The target is a helix-turn-helix transcriptional regulator from Commensalibacter, possibly a single domain of it. The site is a largely helical surface that mixes hydrophobic side chains with polar and charged ones. The binder is a 124-residue nanobody with three binding loops, CDR1, CDR2 and CDR3.

Target sequence: MNDKEENKITRFQKDYEKLLKKYNLGHVINPIIGFDLIALMANFSEREVRRRAKDSDFPPIYQMSYKNKGYKLHDVQQWIDSHKI

Starting nanobody: QVKLEESGGGSVQTGGSLRLTCAASGRNSKFGTMGWFRQAPGKEREFVSGINLLGIVAGYADSVKGRFTISRDNAKNTVDLQMNSLKPEDTAIYYCAARYGFPLSRDEDKYDYWGQGTQVTVSS

Folding the sequences together gives this model.
């Protein structure tokens, strides 16, 4: 395992914990999520997710409060599955 | 070093139940996706089920649908496979597998880390 690969694994460990906390994963069913988690789910950059978000088949956006705007986790997964990513 | 350790295997009669647990431990042991594969004598290893840290399930092998349930406990860093209504055809070595990425996969080549396996034997 080279230094670049080890660094990526270490960053994933930190990102893992950050995302669990930010989205309260494991405690909230079907949370509203942003492009940061969508990018990780799809293995895309956030720029690529923003580009795909213009497509007519991309999941609908929801706004549950002033600061709680985004996409439903299950809709995003269904979208990913339909594109066989 | 990362370690995946399966437990809960053993012998059971047809119609019985077993619960397999895979515990991930060690440095860098938080995985985005984990799954179960199995290999029966003389057969290729096949996908059974998978689950990511979001709780999303990759589905089930057709031969186990309705009988097996995968679940994940992020706090314990474990993945379980509840196996009900067991049949002799379920006799195999069951392997836990894991990868750091979030994407689900049925392809064993996408999983970088593997347990040693646990034997499940179902007698008629």
């Amino acid at each position: 395992m080279n230094d670049k690969e080890e660094n990526k694994i270490t960053r994933f460990q930190k990102d893992y914990e950050k995302l669990l906390k930010k989205y309260n994963l494991g405690h909230v069913i079907n949370p509203i999520i942003g492009f940061d988690l969508i990018a990780l789910m799809a293995n895309f950059s956030e720029r690529e997710v923003r580009r795909r978000a213009k497509d007519s088949d991309f999941p609908p956006i929801y706004q549950m409060s002033y600061k709680n705007k985004g996409y439903k986790l299950h809709d995003v997964q269904q979208w990913i599955d339909s594109h066989k990513i | 070093q990362v370690k995946l350790e399966e437990s809960g295997g053993g012998s059971v009669q047809t119609g019985g139940s077993l619960r397999l647990t895979c515990a991930a431990s060690g440095r860098n042991s938080k995985f985005g996706t984990m799954g179960w594969f199995r290999q029966a004598p003389g057969k290729e290893r096949e996908f059974v089920s998978g689950i990511n840290l979001l709780g999303i399930v990759a589905g089930y092998a057709d031969s186990v649908k309705g009988r097996f349930t995968i679940s994940r406990d992020n706090a314990k860093n474990t993945v379980d496979l509840q196996m009900n209504s067991l049949k002799p055809e379920d006799t195999a070595i069951y392997y836990c597998a894991a990868r750091y990425g979030f994407p689900l996969s049925r392809d064993e080549d996408k999983y970088d880390y593997w347990g040693q396996g646990t034997q499940v034997t179902v007698s008629s």

Every structure and outcome here is computed, and none has been checked by experiment. Residues are numbered sequentially along each chain, not by an antibody scheme. All mutations are in the binder, and each variant is made from and compared with the running best, initially the starting nanobody.

Q: Binder I56 in CDR2 rests against target L73 and Q77, while L104 in CDR3 grazes Q77. Are I56V and L104G together bad news for predicted binding?

A: Yes, predicted binding suffers badly, and no reliable pose emerges. Valine may cover less surface and glycine may loosen the loop, but their effects cannot be separated.

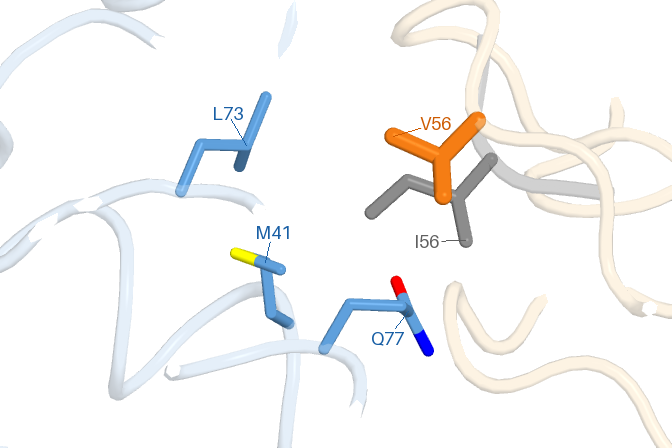
I56V near target M41, L73 and Q77, with the old side chain gray, the new one orange and target residues blue. Throughout, dashed lines are the polar contacts of just the one model drawn; the description keeps to bonds found in a majority of the models.

Q: If L104Y alone were made, replacing the leucine that grazes target Q77, would predicted binding suffer?

A: Yes, binding is predicted to suffer. The nanobody cannot be placed with confidence, so it is only a guess that the bulky ring fits poorly.

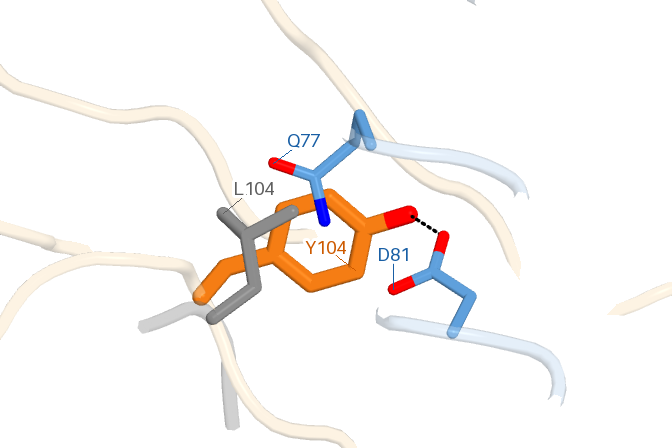
L104Y beside target Q77 and D81.

Q: Binder K30 lies against target Q13 and Y16, with a backbone hydrogen bond to Q13. Binder Y100 contacts target I9 and F12, and binder P103 skims target L40, M41 and N43. How would K30V, Y100I and P103W change the modelled interaction?

A: They would weaken it greatly in the model, leaving no dependable pose. Disturbing CDR1 and CDR3 at once may remove too much support, though no single mutation can be blamed.

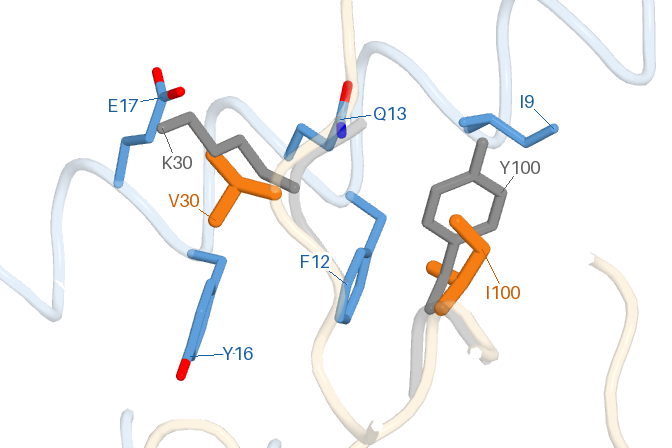
K30V and Y100I with target I9, F12, Q13, Y16 and E17.

Q: Binder L54 in CDR2 sits on a hydrophobic patch formed by target L25, L37, M41 and L73. What does L54M do to the predicted interaction?

A: Nothing notable; the predicted interaction holds. Methionine reaches the same residues, probably because it is similarly sized and nonpolar. The starting nanobody remains the running best.

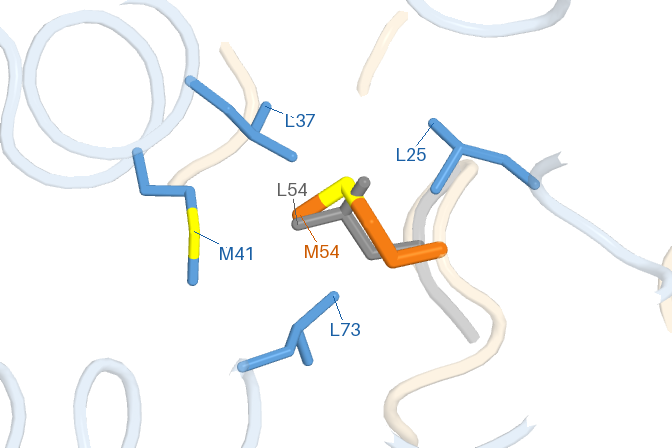
L54M among target L25, L37, M41 and L73.

Q: Binder N52 in CDR2 only brushes target Q77. Is N52D bad news for predicted binding?

A: Yes, predicted binding drops sharply, with no trustworthy pose. So light a contact does not explain the loss, although a negative charge may be costly where the interface shuts out water.

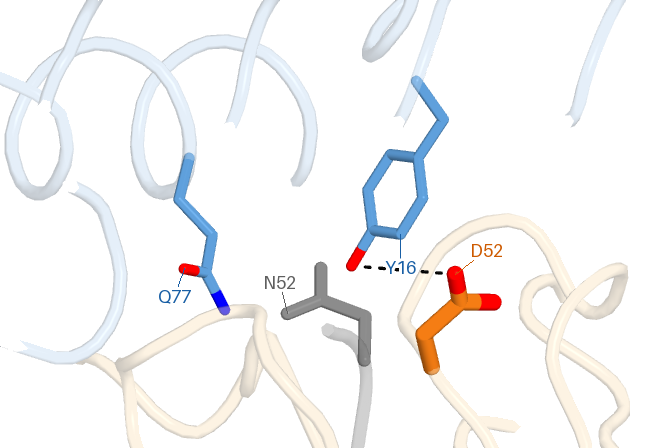
N52D near target Y16 and Q77.

Q: Binder L53 contacts target Y16, L20 and L25, binder L54 occupies the hydrophobic patch, and binder P103 skims target L40, M41 and N43. If L53A, L54F and P103R were made, would predicted binding suffer?

A: No, predicted binding would actually improve, and all three carry forward in the new running best. A53 keeps only target Y16, F54 covers the same patch, and R103 hydrogen-bonds to the backbone of target H83. Elsewhere, binder N52 and framework R72 gain hydrogen bonds to target Q77 and Y16 respectively, and binder I56 reaches target H74. A smaller side chain beside a larger one may let CDR2 settle differently, but the credit belongs to the set.

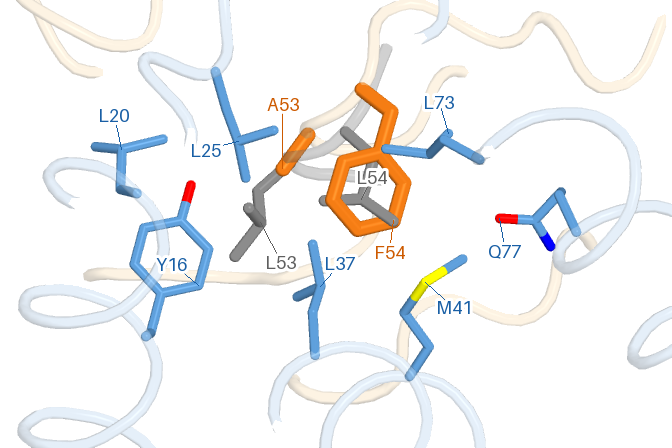
L54F and L53A with target Y16, L20, L25, L37, M41 and L73.

Q: Binder Y100 in CDR3 leans on target I9 and F12. How would Y100V change the modelled interaction?

A: It is predicted to weaken it. Valine retains F12 but loses I9, suggesting that the side chain needs more reach to span both.

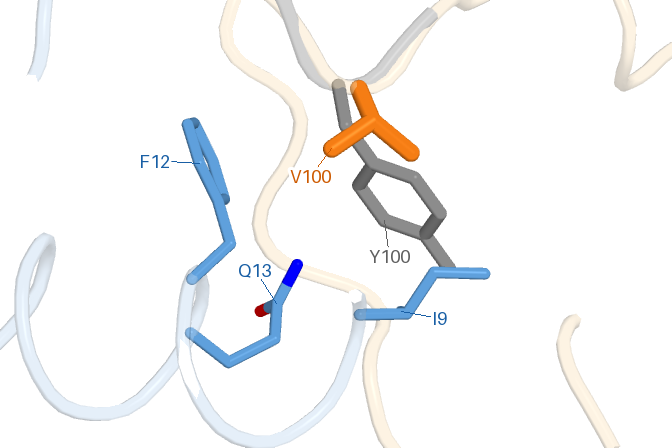
Y100V beside target I9, F12 and Q13.

Q: Binder F31 in CDR1 makes only glancing contact with target Y16. What does F31Y do to the predicted interaction?

A: It loosens the predicted interaction greatly. Y31 just brushes target F12, while binder N52, I56 and R72 lose their respective links to target Q77, H74 and Y16. The added hydroxyl may shift how the whole nanobody sits.

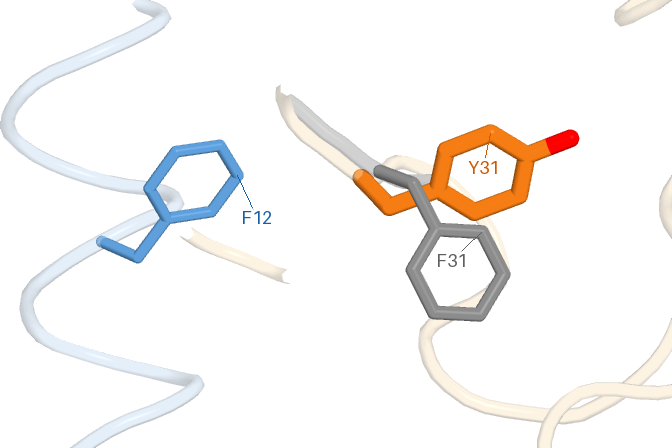
F31Y near target F12, with the old binder laid onto the new pose.

Q: Binder F31 grazes target Y16, and binder F54 covers target L25, L37, M41 and L73. Is F31Y paired with F54L bad news for predicted binding?

A: Yes, predicted binding suffers, though less than with F31Y alone. Y31 now lies against target F12, Q13 and Y16, L54 touches target Y16 and L25, and binder R103 reaches target I85. These gains apparently fail to offset leaving most of the patch and losing the hydrogen bond from binder N52 to target Q77.

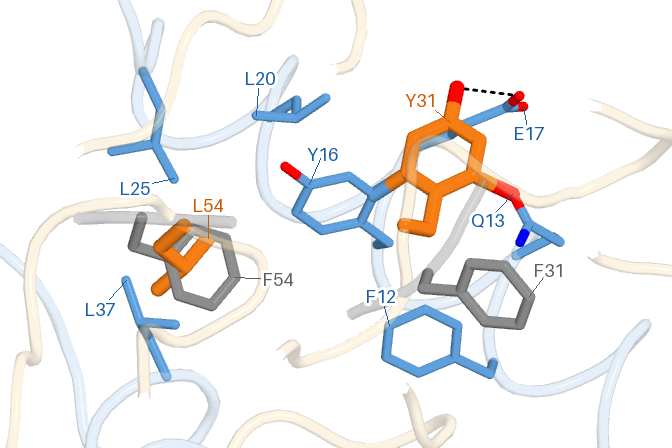
F54L and F31Y with target F12, Q13, Y16, L25 and L37, the old binder laid onto the new pose.

Q: Binder I56 contacts target H74 and Q77, binder Y100 spans target I9 and F12, and binder R103 bonds to the backbone of target H83. If I56V, Y100T and R103S were made, would predicted binding suffer?

A: Yes, predicted binding would suffer severely, and no convincing pose remains. Each replacement is shorter, so lost reach at several places is a plausible shared cause.

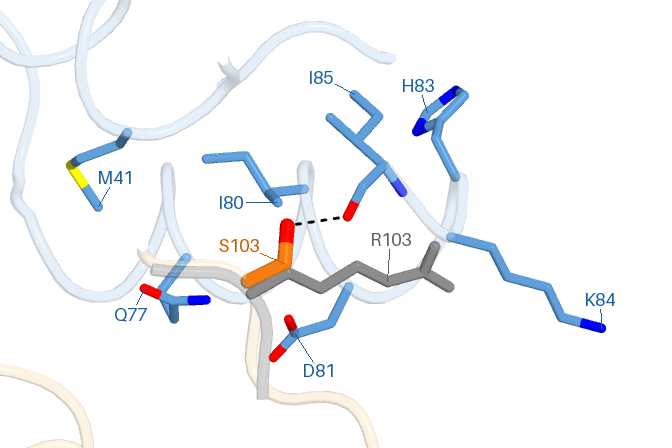
R103S with target I80, D81, H83, K84 and I85.

Q: Binder F54 lies on target L25, L37, M41 and L73. How would F54Y change the modelled interaction?

A: It would be expected to weaken it. Tyrosine loses L37 while keeping the others. Since leucine and methionine perform alike here earlier, the patch seems to accept varied nonpolar shapes more readily than a polar hydroxyl.

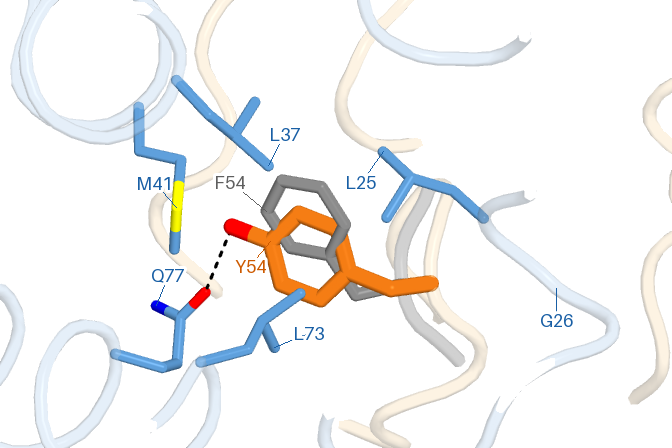
F54Y among target L25, L37, M41 and L73.

Q: Binder N52 hydrogen-bonds to target Q77, and binder R103 to the backbone of target H83. What do N52S and R103L do to the predicted interaction?

A: They loosen it drastically in the model, and the pose becomes uncertain. Serine may be too short to reach Q77, and leucine's side chain cannot form hydrogen bonds. Either or both could matter.

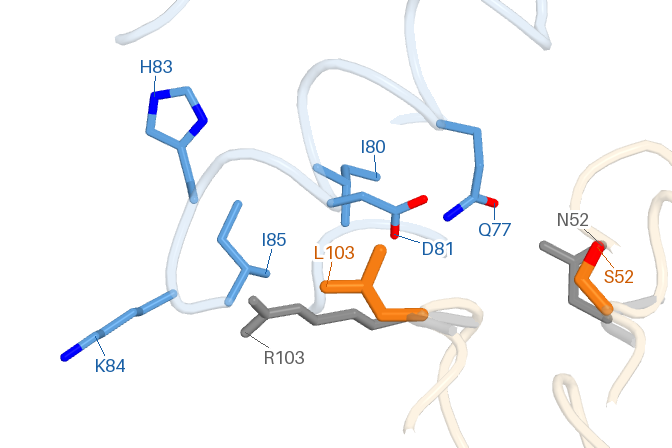
R103L and N52S with target Q77, D81, H83 and K84, the variant laid onto the earlier design's pose.

Q: Binder F102 nestles against target F12, Y16, L40 and M41 and makes a backbone hydrogen bond to Q77. Its neighbor R103 bonds to the backbone of target H83. Are F102L and R103E bad news for predicted binding?

A: Yes, predicted binding falls steeply, with no reliable placement. Leucine may underfill the ring's space, and glutamate cannot donate arginine's hydrogen bonds, but neither mutation is tested alone.

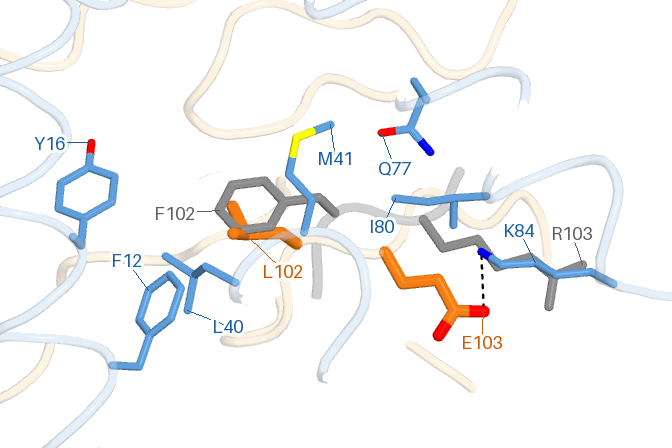
F102L and R103E with target F12, Y16, L40, M41, Q77 and K84.

Q: Binder K30 contacts target Q13, Y16 and E17, with a backbone hydrogen bond to Q13 and a salt bridge to E17. Binder F102 sits against target F12, Y16, L40 and M41. If K30F and F102L were made, would predicted binding suffer?

A: Yes, predicted binding would suffer heavily, again without a credible pose. Phenylalanine cannot form the salt bridge. Both variants containing F102L fare badly, which casts suspicion on it without isolating it.

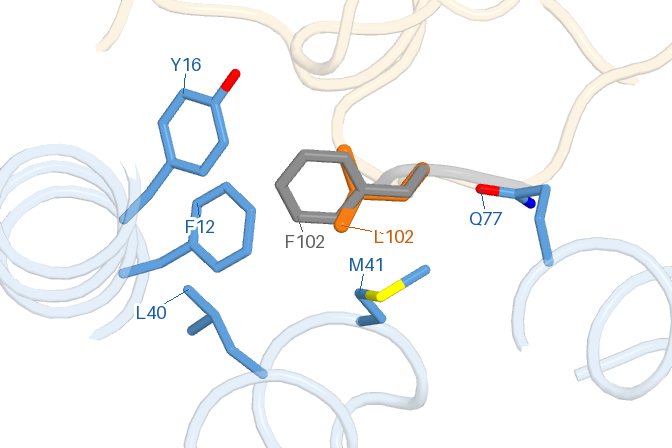
F102L among target F12, Y16, L40, M41 and Q77.

Q: Binder N28 in CDR1 touches target I9 and Q13, and binder I56 touches target H74 and Q77. How would N28H and I56L change the modelled interaction?

A: They are predicted to strengthen it, and both join the running best. H28 keeps the old contacts and adds packing and a hydrogen bond with target T10, while L56 keeps the same partners. The T10 contact is a plausible contributor, but leucine may also fit better.

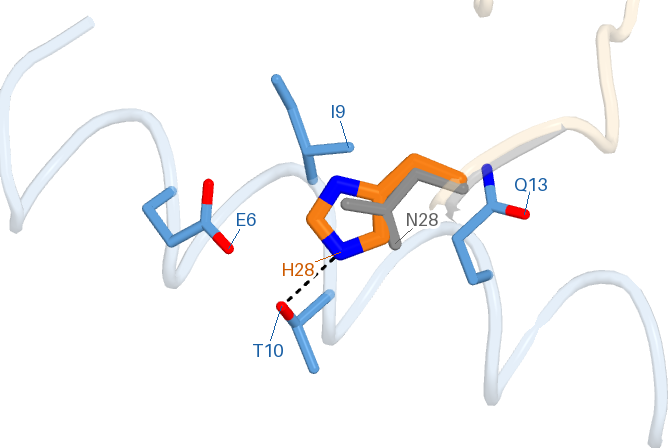
N28H beside target E6, I9, T10 and Q13.

Q: Binder F31 still only grazes target Y16. With H28 and L56 in place, what does F31Y do to the predicted interaction?

A: It again loosens the predicted interaction greatly. Y31 lightly touches target F12 and Y16. Binder H28 switches its hydrogen bond from target T10 to E6, and binder L56 and F102 pick up target L73 and L19 respectively. However, binder N52 and F102 lose their hydrogen bonds to target Q77. Every F31Y variant loses that N52 bond, suggesting that the hydroxyl disturbs the fit beyond its own loop.

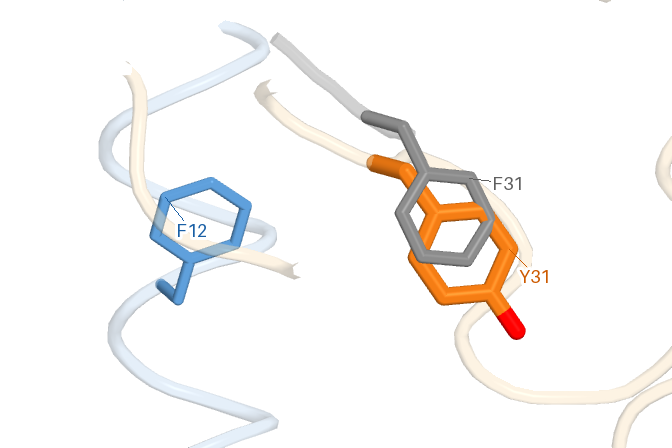
F31Y near target F12.

Q: Binder K110 in CDR3 has no lasting contact with the target. Is K110E bad news for predicted binding?

A: No, good news: predicted binding rises substantially, and the mutation is kept. E110 makes no steady contact either, but binder L104 now rests against target D81. The contacts do not fully explain so large a gain. The charge reversal may act through loop shape or longer-range electrostatics.

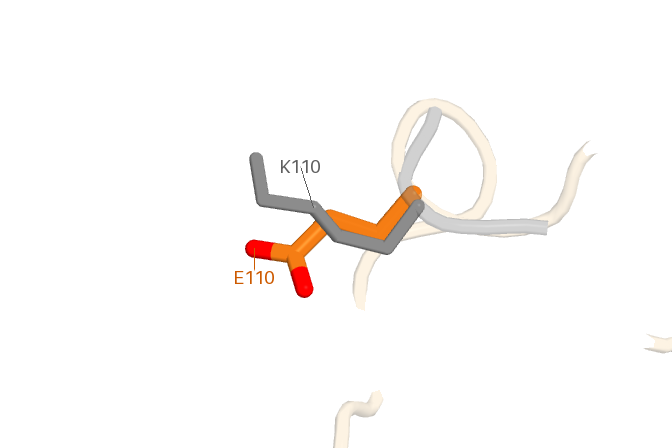
K110E, with no target residue close enough to be drawn.

The overall best design carries N28H, L53A, L54F, I56L, P103R and K110E. It is predicted to bind far better than the starting nanobody, and its interface is modelled with confidence.

Final sequence: QVKLEESGGGSVQTGGSLRLTCAASGRHSKFGTMGWFRQAPGKEREFVSGINAFGLVAGYADSVKGRFTISRDNAKNTVDLQMNSLKPEDTAIYYCAARYGFRLSRDEDEYDYWGQGTQVTVSS

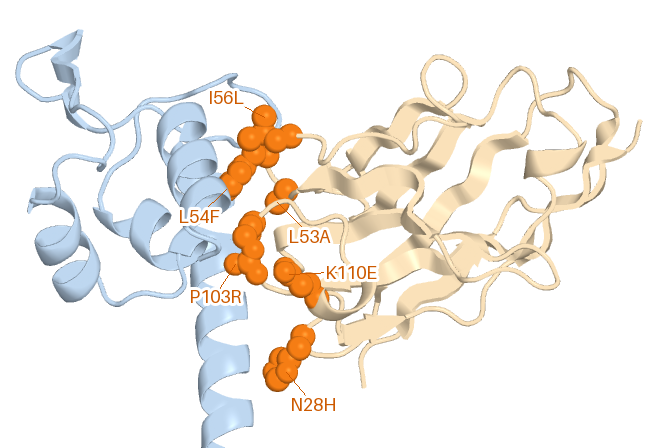
The whole final complex, with the target pale blue, the binder pale orange and side chains that differ from the start as orange spheres.

The predictions favor a hydrophobic center with polar contacts around it. At the center, binder F54 covers target L25, L37, M41 and L73, binder F102 meets target F12, Y16, L40 and M41, and binder Y100 spans target I9 and F12. Position 54 suits a sizeable nonpolar side chain, and aromatic rings appear worth keeping at 100 and 102. A small A53 against target Y16 and an aliphatic L56 against target H74 and Q77 also suit the site, though each arrives alongside other mutations.

Around the center, the predictions favor hydrogen bonds and matched charges. In CDR1, R27 and K30 form salt bridges with target E6 and E17, H28 bonds to target T10, and S29 and K30 make backbone hydrogen bonds to target Q13. Binder R72 bonds to target Y16, while neutral N52 and the backbone of F102 hold target Q77. In the final CDR3, R103 lies along target I80, D81, K84 and I85, now bonding to the backbone of the last two, and L104 contacts target Q77 and D81. Away from the interface, glutamate is favored over lysine at binder position 110.

The predictions argue against an added hydroxyl at binder position 31 or 54, aspartate at 52, valine at 100 and tyrosine at 104. Replacing binder K30, F102 or R103, or shortening position 56 to valine, also looks risky, although that evidence comes only from combined mutations.